# Nanobody mutations against a DUF2019 domain-containing protein

The nanobody covered a mostly helical surface of its target, a DUF2019 domain-containing protein from Pseudomonadota. Aliphatic and aromatic side chains lay there alongside several glutamates, with loops adjoining the helices.

Target sequence: MKFNNVAQAIQYFEKYSDIHGKATLEGNYKLANSSYKKIVSAKNYLLSMDEIDSLEVLLHSKSNSVINWAASYLLFSKNFSEISQEKLAEIANTSDIFGLAAETILSEWKLGNLSLEN

Starting nanobody: EVQLVESGGGVVQPGGSLRLSCAASGFTFRTSTMAWYRQAAGIERELIASIRRDTPPRYVDSVKGRFTISRDNSENTMYLQMNSLRAEDTGLYYCARLDLNEPLVLYWGQGTLVTVSS

At the start, the binder's CDR3 lay against target residues including Tyr36, Trp69, Thr104 and Ile105. CDR2 formed salt bridges with target Glu103 and Glu108, and the framework covered target Ile97 and Leu100. Numbering is sequential along each chain and follows no antibody scheme.

All structures and effects described here were computed by prediction, not measured. Each design was made from the running best and compared with it.

## R52L + R58K

In CDR2, Arg52 had hydrogen-bonded to target Ser107, while Arg58 lay against target Glu103 in a salt bridge. Predicted affinity rose with the two mutations, and both were carried forward. Leu52 rested on target Glu103 and Thr104, Lys58 kept the salt bridge, and binder Thr33, Leu47 and Arg53 gained contacts. Broader packing may have outweighed the lost hydrogen bond, though neither mutation was tested alone.

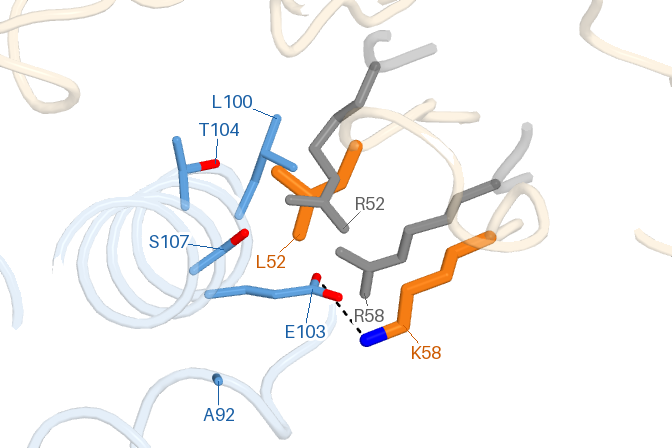
R52L + R58K with target Glu103, Thr104 and Ser107, showing old side chains in gray, new ones in orange and target residues in blue. In every panel, a dashed line is a polar contact in that particular model; the description keeps to bonds found in a majority of the models.

## L100R

The binder's Leu100, in CDR3, had only grazed target Glu108 and Leu114. Arginine in its place was predicted to improve binding greatly, and this design became the running best. Arg100 packed against Glu108, and binder Asn101 gained a hydrogen bond to the backbone of target Asn113, although binder Lys58 lost its packing on target Glu103. A long, positive side chain probably suited the acidic neighbor, even though no salt bridge was modelled.

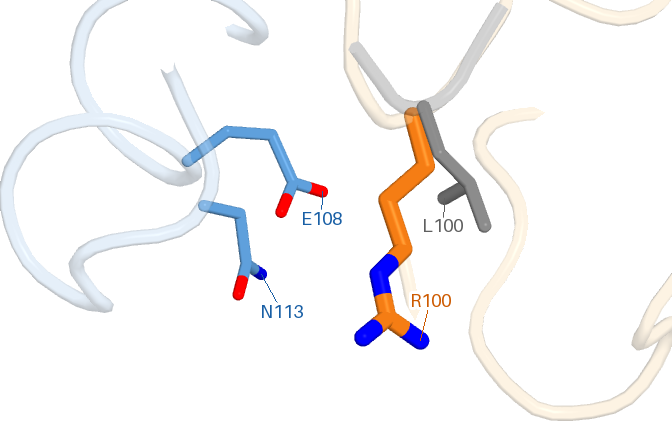
L100R beside target Glu108 and Asn113.

## V105M + Y107F

Further along CDR3, Val105 had rested on target Tyr36, and Tyr107 had brushed target Tyr29. Predicted affinity fell sharply, and the pair was dropped. Met105 still met Tyr36, but Phe107 had no consistent contact with the target, and binder Asn101 lost its hydrogen bond. The longer methionine or the missing hydroxyl could have disturbed the loop.

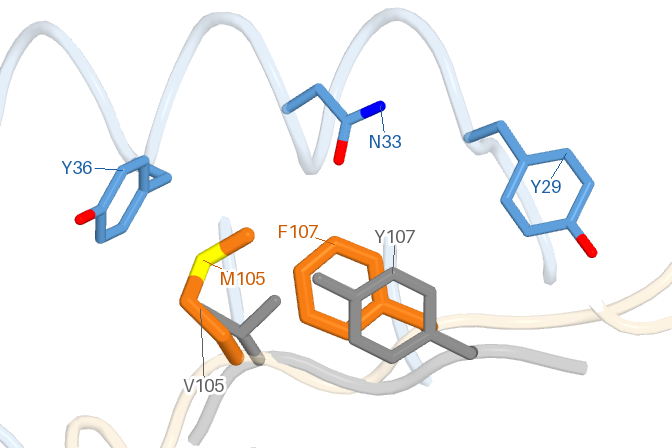
V105M + Y107F with target Tyr29, Asn33 and Tyr36.

## L52H + R53K

Binder Leu52 had covered target Glu103 and Thr104, while its CDR2 neighbor Arg53 formed a salt bridge with target Glu108 and touched Leu111. Together the mutations were predicted to impair binding severely and were not kept. The nanobody could not be placed with confidence, leaving its new contacts unknown. Histidine's greater polarity and lysine's shorter reach were both possible causes.

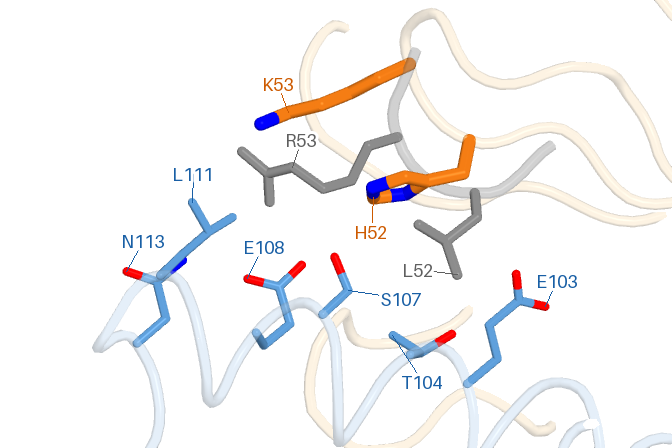
L52H + R53K laid onto the earlier design's pose, near target Glu103, Thr104, Glu108 and Leu111.

## N101L

Asn101 in CDR3 had hydrogen-bonded to the backbone of target Asn113. With leucine there, predicted affinity fell steeply, so the running best stood. Leu101 barely reached target Leu114, and the nanobody shifted, losing framework contacts with target Leu25 and Asp96. A leucine side chain cannot form hydrogen bonds, so the mutation probably removed a polar anchor to this target loop.

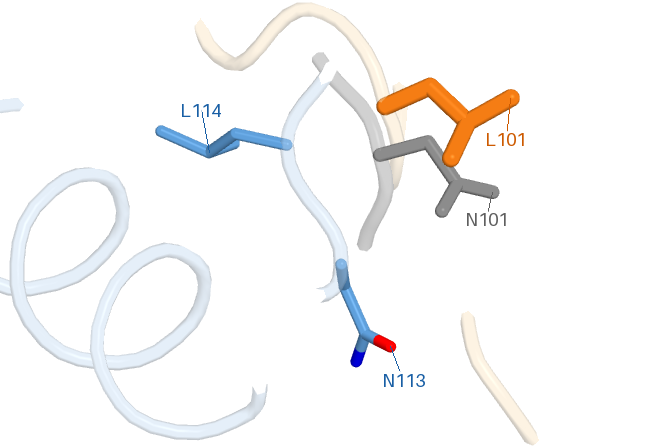
N101L next to target Asn113 and Leu114.

## P103F

Pro103, in the middle of CDR3, had nestled against target Thr104, Ile105 and Leu114. Phenylalanine was predicted to impair binding greatly and was discarded. No reliable pose emerged. Proline is compact and restricts the backbone, so the swap may have both crowded the site and loosened the loop.

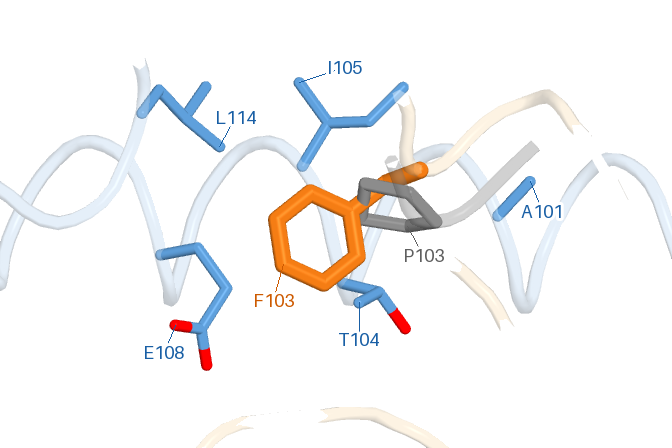
P103F among target Thr104, Ile105 and Leu114.

## E102L + L104W

In CDR3, Glu102 had touched target Tyr36 and hydrogen-bonded to Asn118, while Leu104 sat among target Asn68, Trp69 and Ile105. Predicted affinity fell far below that of the running best, and neither mutation was retained. The complex was too uncertain for contacts to be read. Tryptophan may have been too large for the pocket, or the loss of glutamate's polar contact may have mattered.

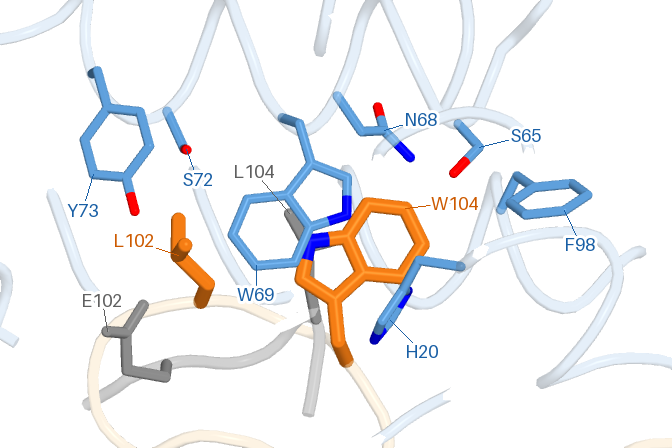
E102L + L104W with target Asn68, Trp69, Ser72 and Tyr73.

## V105F

Binder Val105, whose contact had been target Tyr36, became phenylalanine. The result was a large fall in predicted affinity, and valine stayed. Phe105 reached target Asn33 as well as Tyr36, and the backbone of binder Leu104 gained a hydrogen bond to target His20. These added contacts did not explain the outcome.

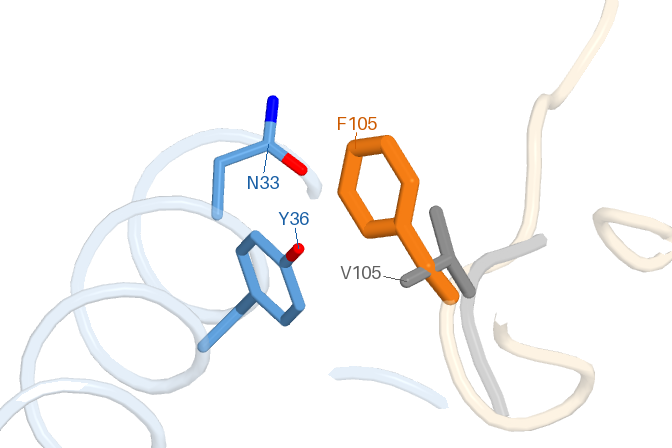
V105F beside target Asn33 and Tyr36.

## N101R

Arginine replaced binder Asn101, the residue bonded to the backbone of target Asn113. This mutation was predicted to improve binding and joined the running best. Arg101 hydrogen-bonded to target Ser115 instead, and binder Leu104 gained contact with target Ala101. Unlike leucine, arginine preserved a polar link to the target loop, and its length may have let CDR3 settle more comfortably.

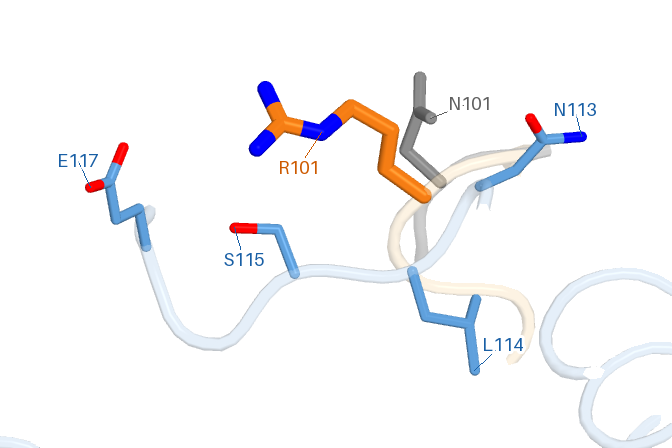
N101R with target Asn113, Leu114, Ser115 and Glu117.

## P103Q

This design put glutamine at binder Pro103, which had lain against target Thr104, Ile105 and Leu114. Predicted affinity fell heavily, and the design was set aside. Its placement on the target was uncertain. A flexible, polar residue was probably a poor substitute for a rigid ring on this largely nonpolar patch.

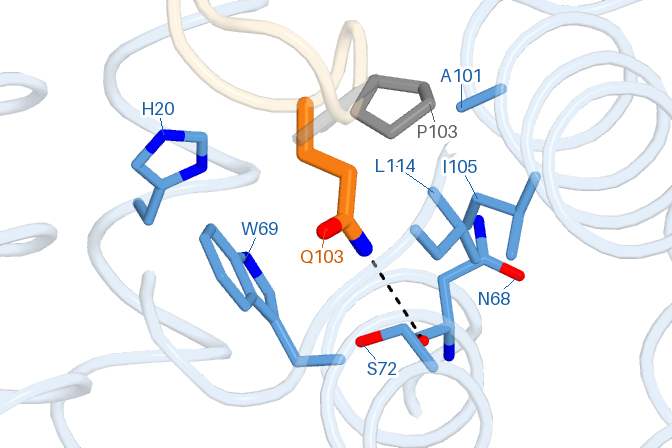
P103Q with target Trp69, Ala101, Ile105 and Leu114.

## P103Y

Tyrosine was next tried at binder Pro103, in place of the ring touching target Thr104, Ile105 and Leu114. It was predicted to impair binding severely, so proline remained. The prediction gave no dependable arrangement of the two chains. As with phenylalanine, aromatic bulk and a freer backbone were plausible causes.

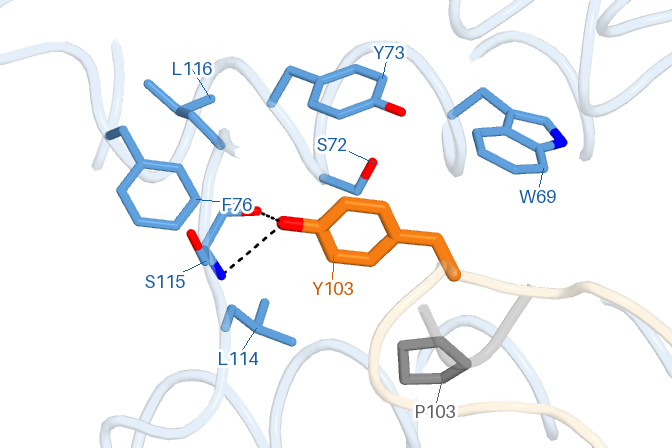
P103Y with target Trp69, Tyr73, Phe76 and Leu114.

## L98I + R100S

Early in CDR3, Leu98 had contacted target Leu100, Ala101 and Thr104, and binder Arg100 had lain along target Glu108 and Asn113. Predicted affinity fell, and the pair was not adopted. Ile98 no longer reached Ala101, and Ser100 kept only Glu108. Binder Leu104 also lost Ala101, although binder Trp108 gained target Ile97. Thinner CDR3 packing was a likely cause, but the two effects could not be separated.

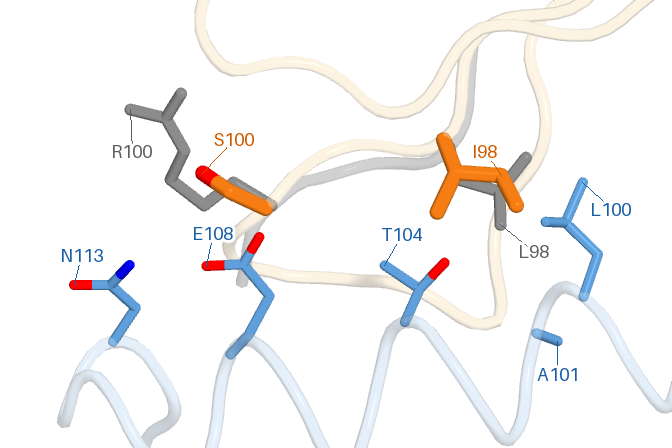
L98I + R100S with target Leu100, Ala101, Thr104, Glu108 and Asn113.

## V105I

Isoleucine added one carbon to binder Val105, which had leaned on target Tyr36. The mutation was predicted to impair binding greatly and was dropped. Ile105 kept that contact, but binder Arg45 lost its hold on target Leu25 and Gly27, and binder Leu104 parted from target Ala101. Even a little extra bulk here may have altered how the nanobody sat.

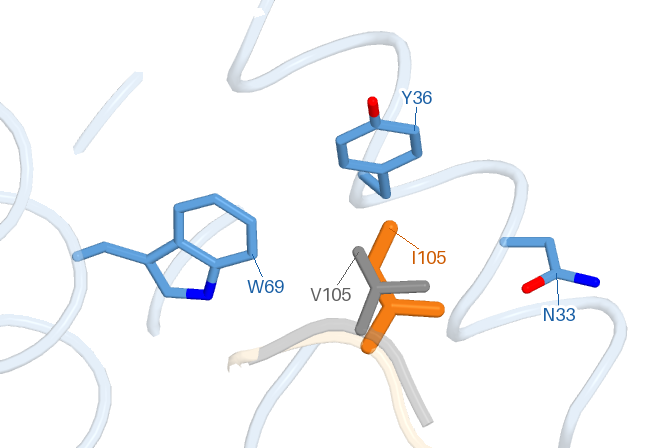
V105I near target Asn33, Tyr36 and Trp69.

## L98E

Binder Leu98 had packed against target Leu100, Ala101 and Thr104. On its change to glutamate, predicted affinity fell sharply, leaving the running best in place. Glu98 still touched target Leu100 and hydrogen-bonded to Thr104, but binder Thr33 lost those same two interactions, and binder Arg45 lost its backbone bond to target Leu25. The new hydrogen bond probably could not repay the cost of burying a charge.

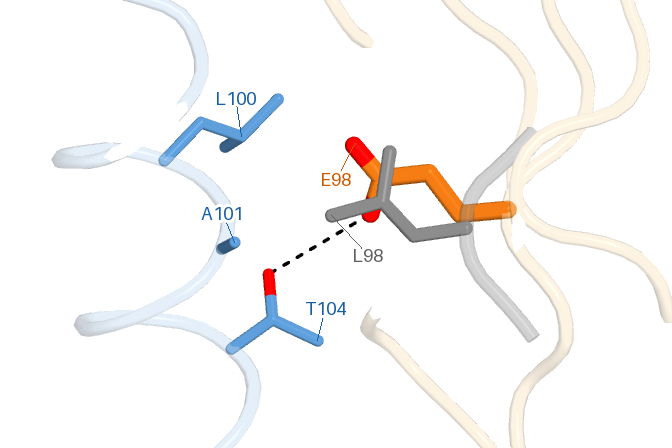
L98E against target Leu100, Ala101 and Thr104.

## L104I

Binder Leu104 had filled a pocket formed by target Asn68, Trp69, Ala101 and Ile105. Its isomer isoleucine was predicted to impair binding severely and was not kept. No trustworthy pose was obtained. Because the two residues match in size, the result suggested that shape mattered, with isoleucine branching too near the backbone.

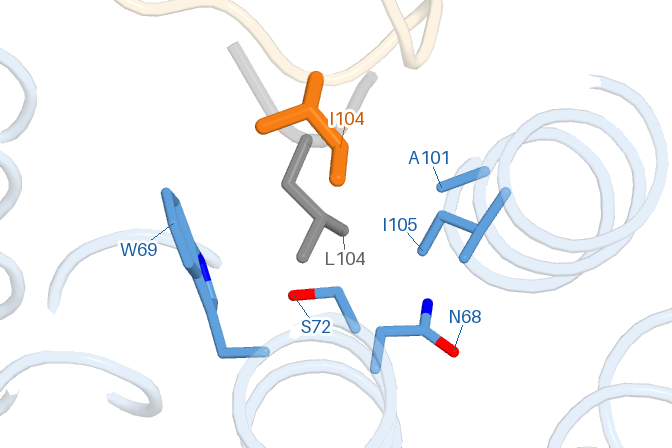
L104I among target Asn68, Trp69, Ala101 and Ile105.

## R100V

Valine replaced binder Arg100, which had stretched along target Glu108 and Asn113. Predicted affinity fell by a wide margin, and arginine was retained. Val100 made only glancing contact with target Thr104, Glu108 and Leu114, and binder Glu44 came away from target Leu25. Like the original leucine, valine seemed to lack the reach and polarity suited to this spot.

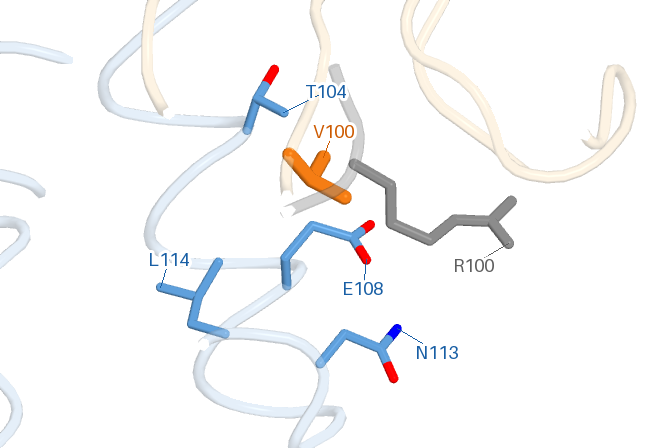
R100V with target Thr104, Glu108, Asn113 and Leu114.

## P103K

Binder Pro103, seated on target Thr104, Ile105 and Leu114, was changed to lysine. A steep fall in predicted affinity followed, and the mutation was discarded. The nanobody moved, Lys103 lay against target Tyr36 and Asn118, and contacts with target Leu25 and Leu111 were lost. The charged side chain apparently could not occupy proline's nonpolar seat.

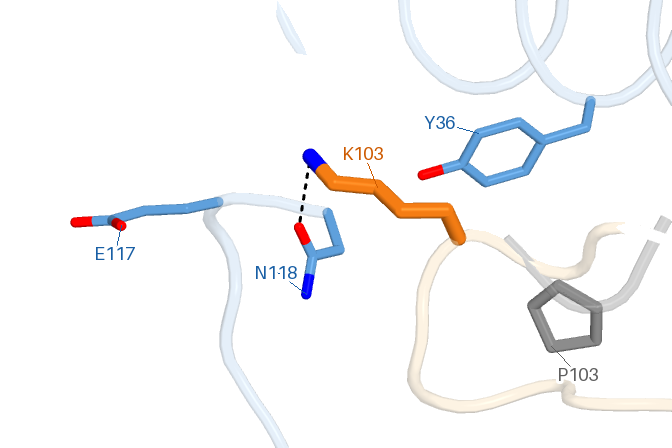
P103K with target Tyr36, Glu117 and Asn118, the old binder laid onto the new pose.

## L98F + P103Q

Binder Leu98 had touched target Leu100, Ala101 and Thr104, and binder Pro103 had touched target Thor104, Ile105 and Leu114. Changing both was predicted to impair binding greatly, and the running best stood. Phe98 retained only Ala101, Gln103 merely skimmed target Trp69, and framework contacts with target Leu25 disappeared. P103Q alone had already caused a large predicted loss, so the part played by Phe98 remained unclear.

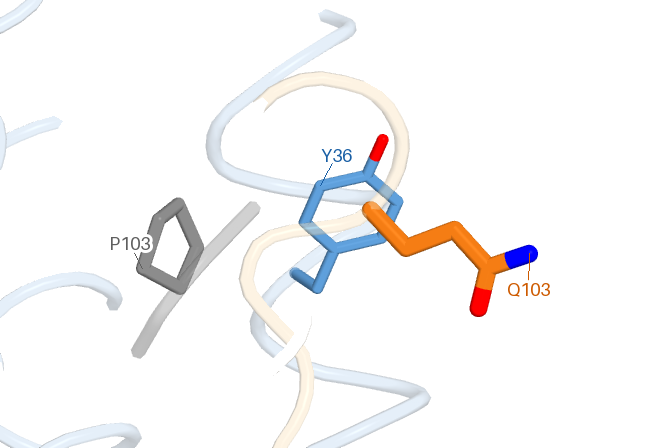
P103Q with target Tyr36, the old binder laid onto the new pose.

## R52L + R58K + L100R + N101R

The best design overall carried these four mutations. Its predicted affinity had risen far above that of the starting nanobody, and its interface was modelled with confidence.

Final nanobody: EVQLVESGGGVVQPGGSLRLSCAASGFTFRTSTMAWYRQAAGIERELIASILRDTPPKYVDSVKGRFTISRDNSENTMYLQMNSLRAEDTGLYYCARLDRREPLVLYWGQGTLVTVSS

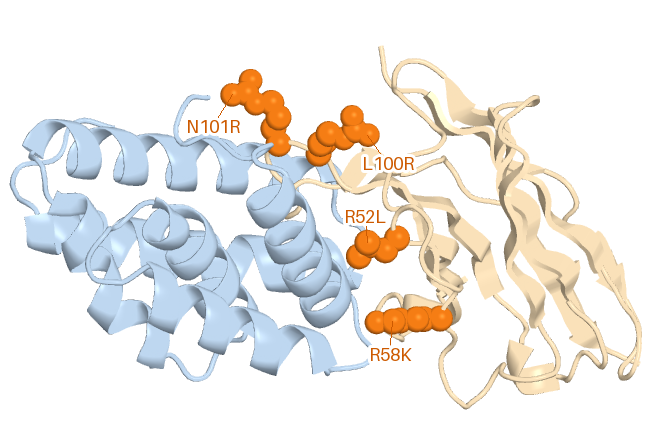
The whole final complex, with the target pale blue, the binder pale orange and side chains that differ from the start as orange spheres.

## What this target wants from a binder

The predictions favored a closely fitted, nonpolar CDR3 core: Leu98 on target Leu100, Ala101 and Thr104; Pro103 on target Thr104, Ile105 and Leu114; Leu104 in the pocket by target Trp69; and Val105 on target Tyr36. The framework extended the interface, with Tyr37 on target Ile97, Leu47 on target Leu100, and Glu44 and Arg45 at target Leu25, although these binder positions were never varied.

Around that core, long, basic side chains were favored, namely Arg100 along target Glu108 and Arg101 bonded to target Ser115. In CDR2, the preferred combination was Leu52 for packing, with Arg53 and Lys58 forming salt bridges to target Glu108 and Glu103, respectively. That evidence came only from paired mutations.

The predictions argued against replacing binder Pro103, enlarging Val105, changing the branching of Leu104, putting a negative charge at position 98, or using aliphatic side chains at positions 100 and 101. In the core, even conservative swaps lowered predicted affinity, and extra contacts did not guarantee a gain.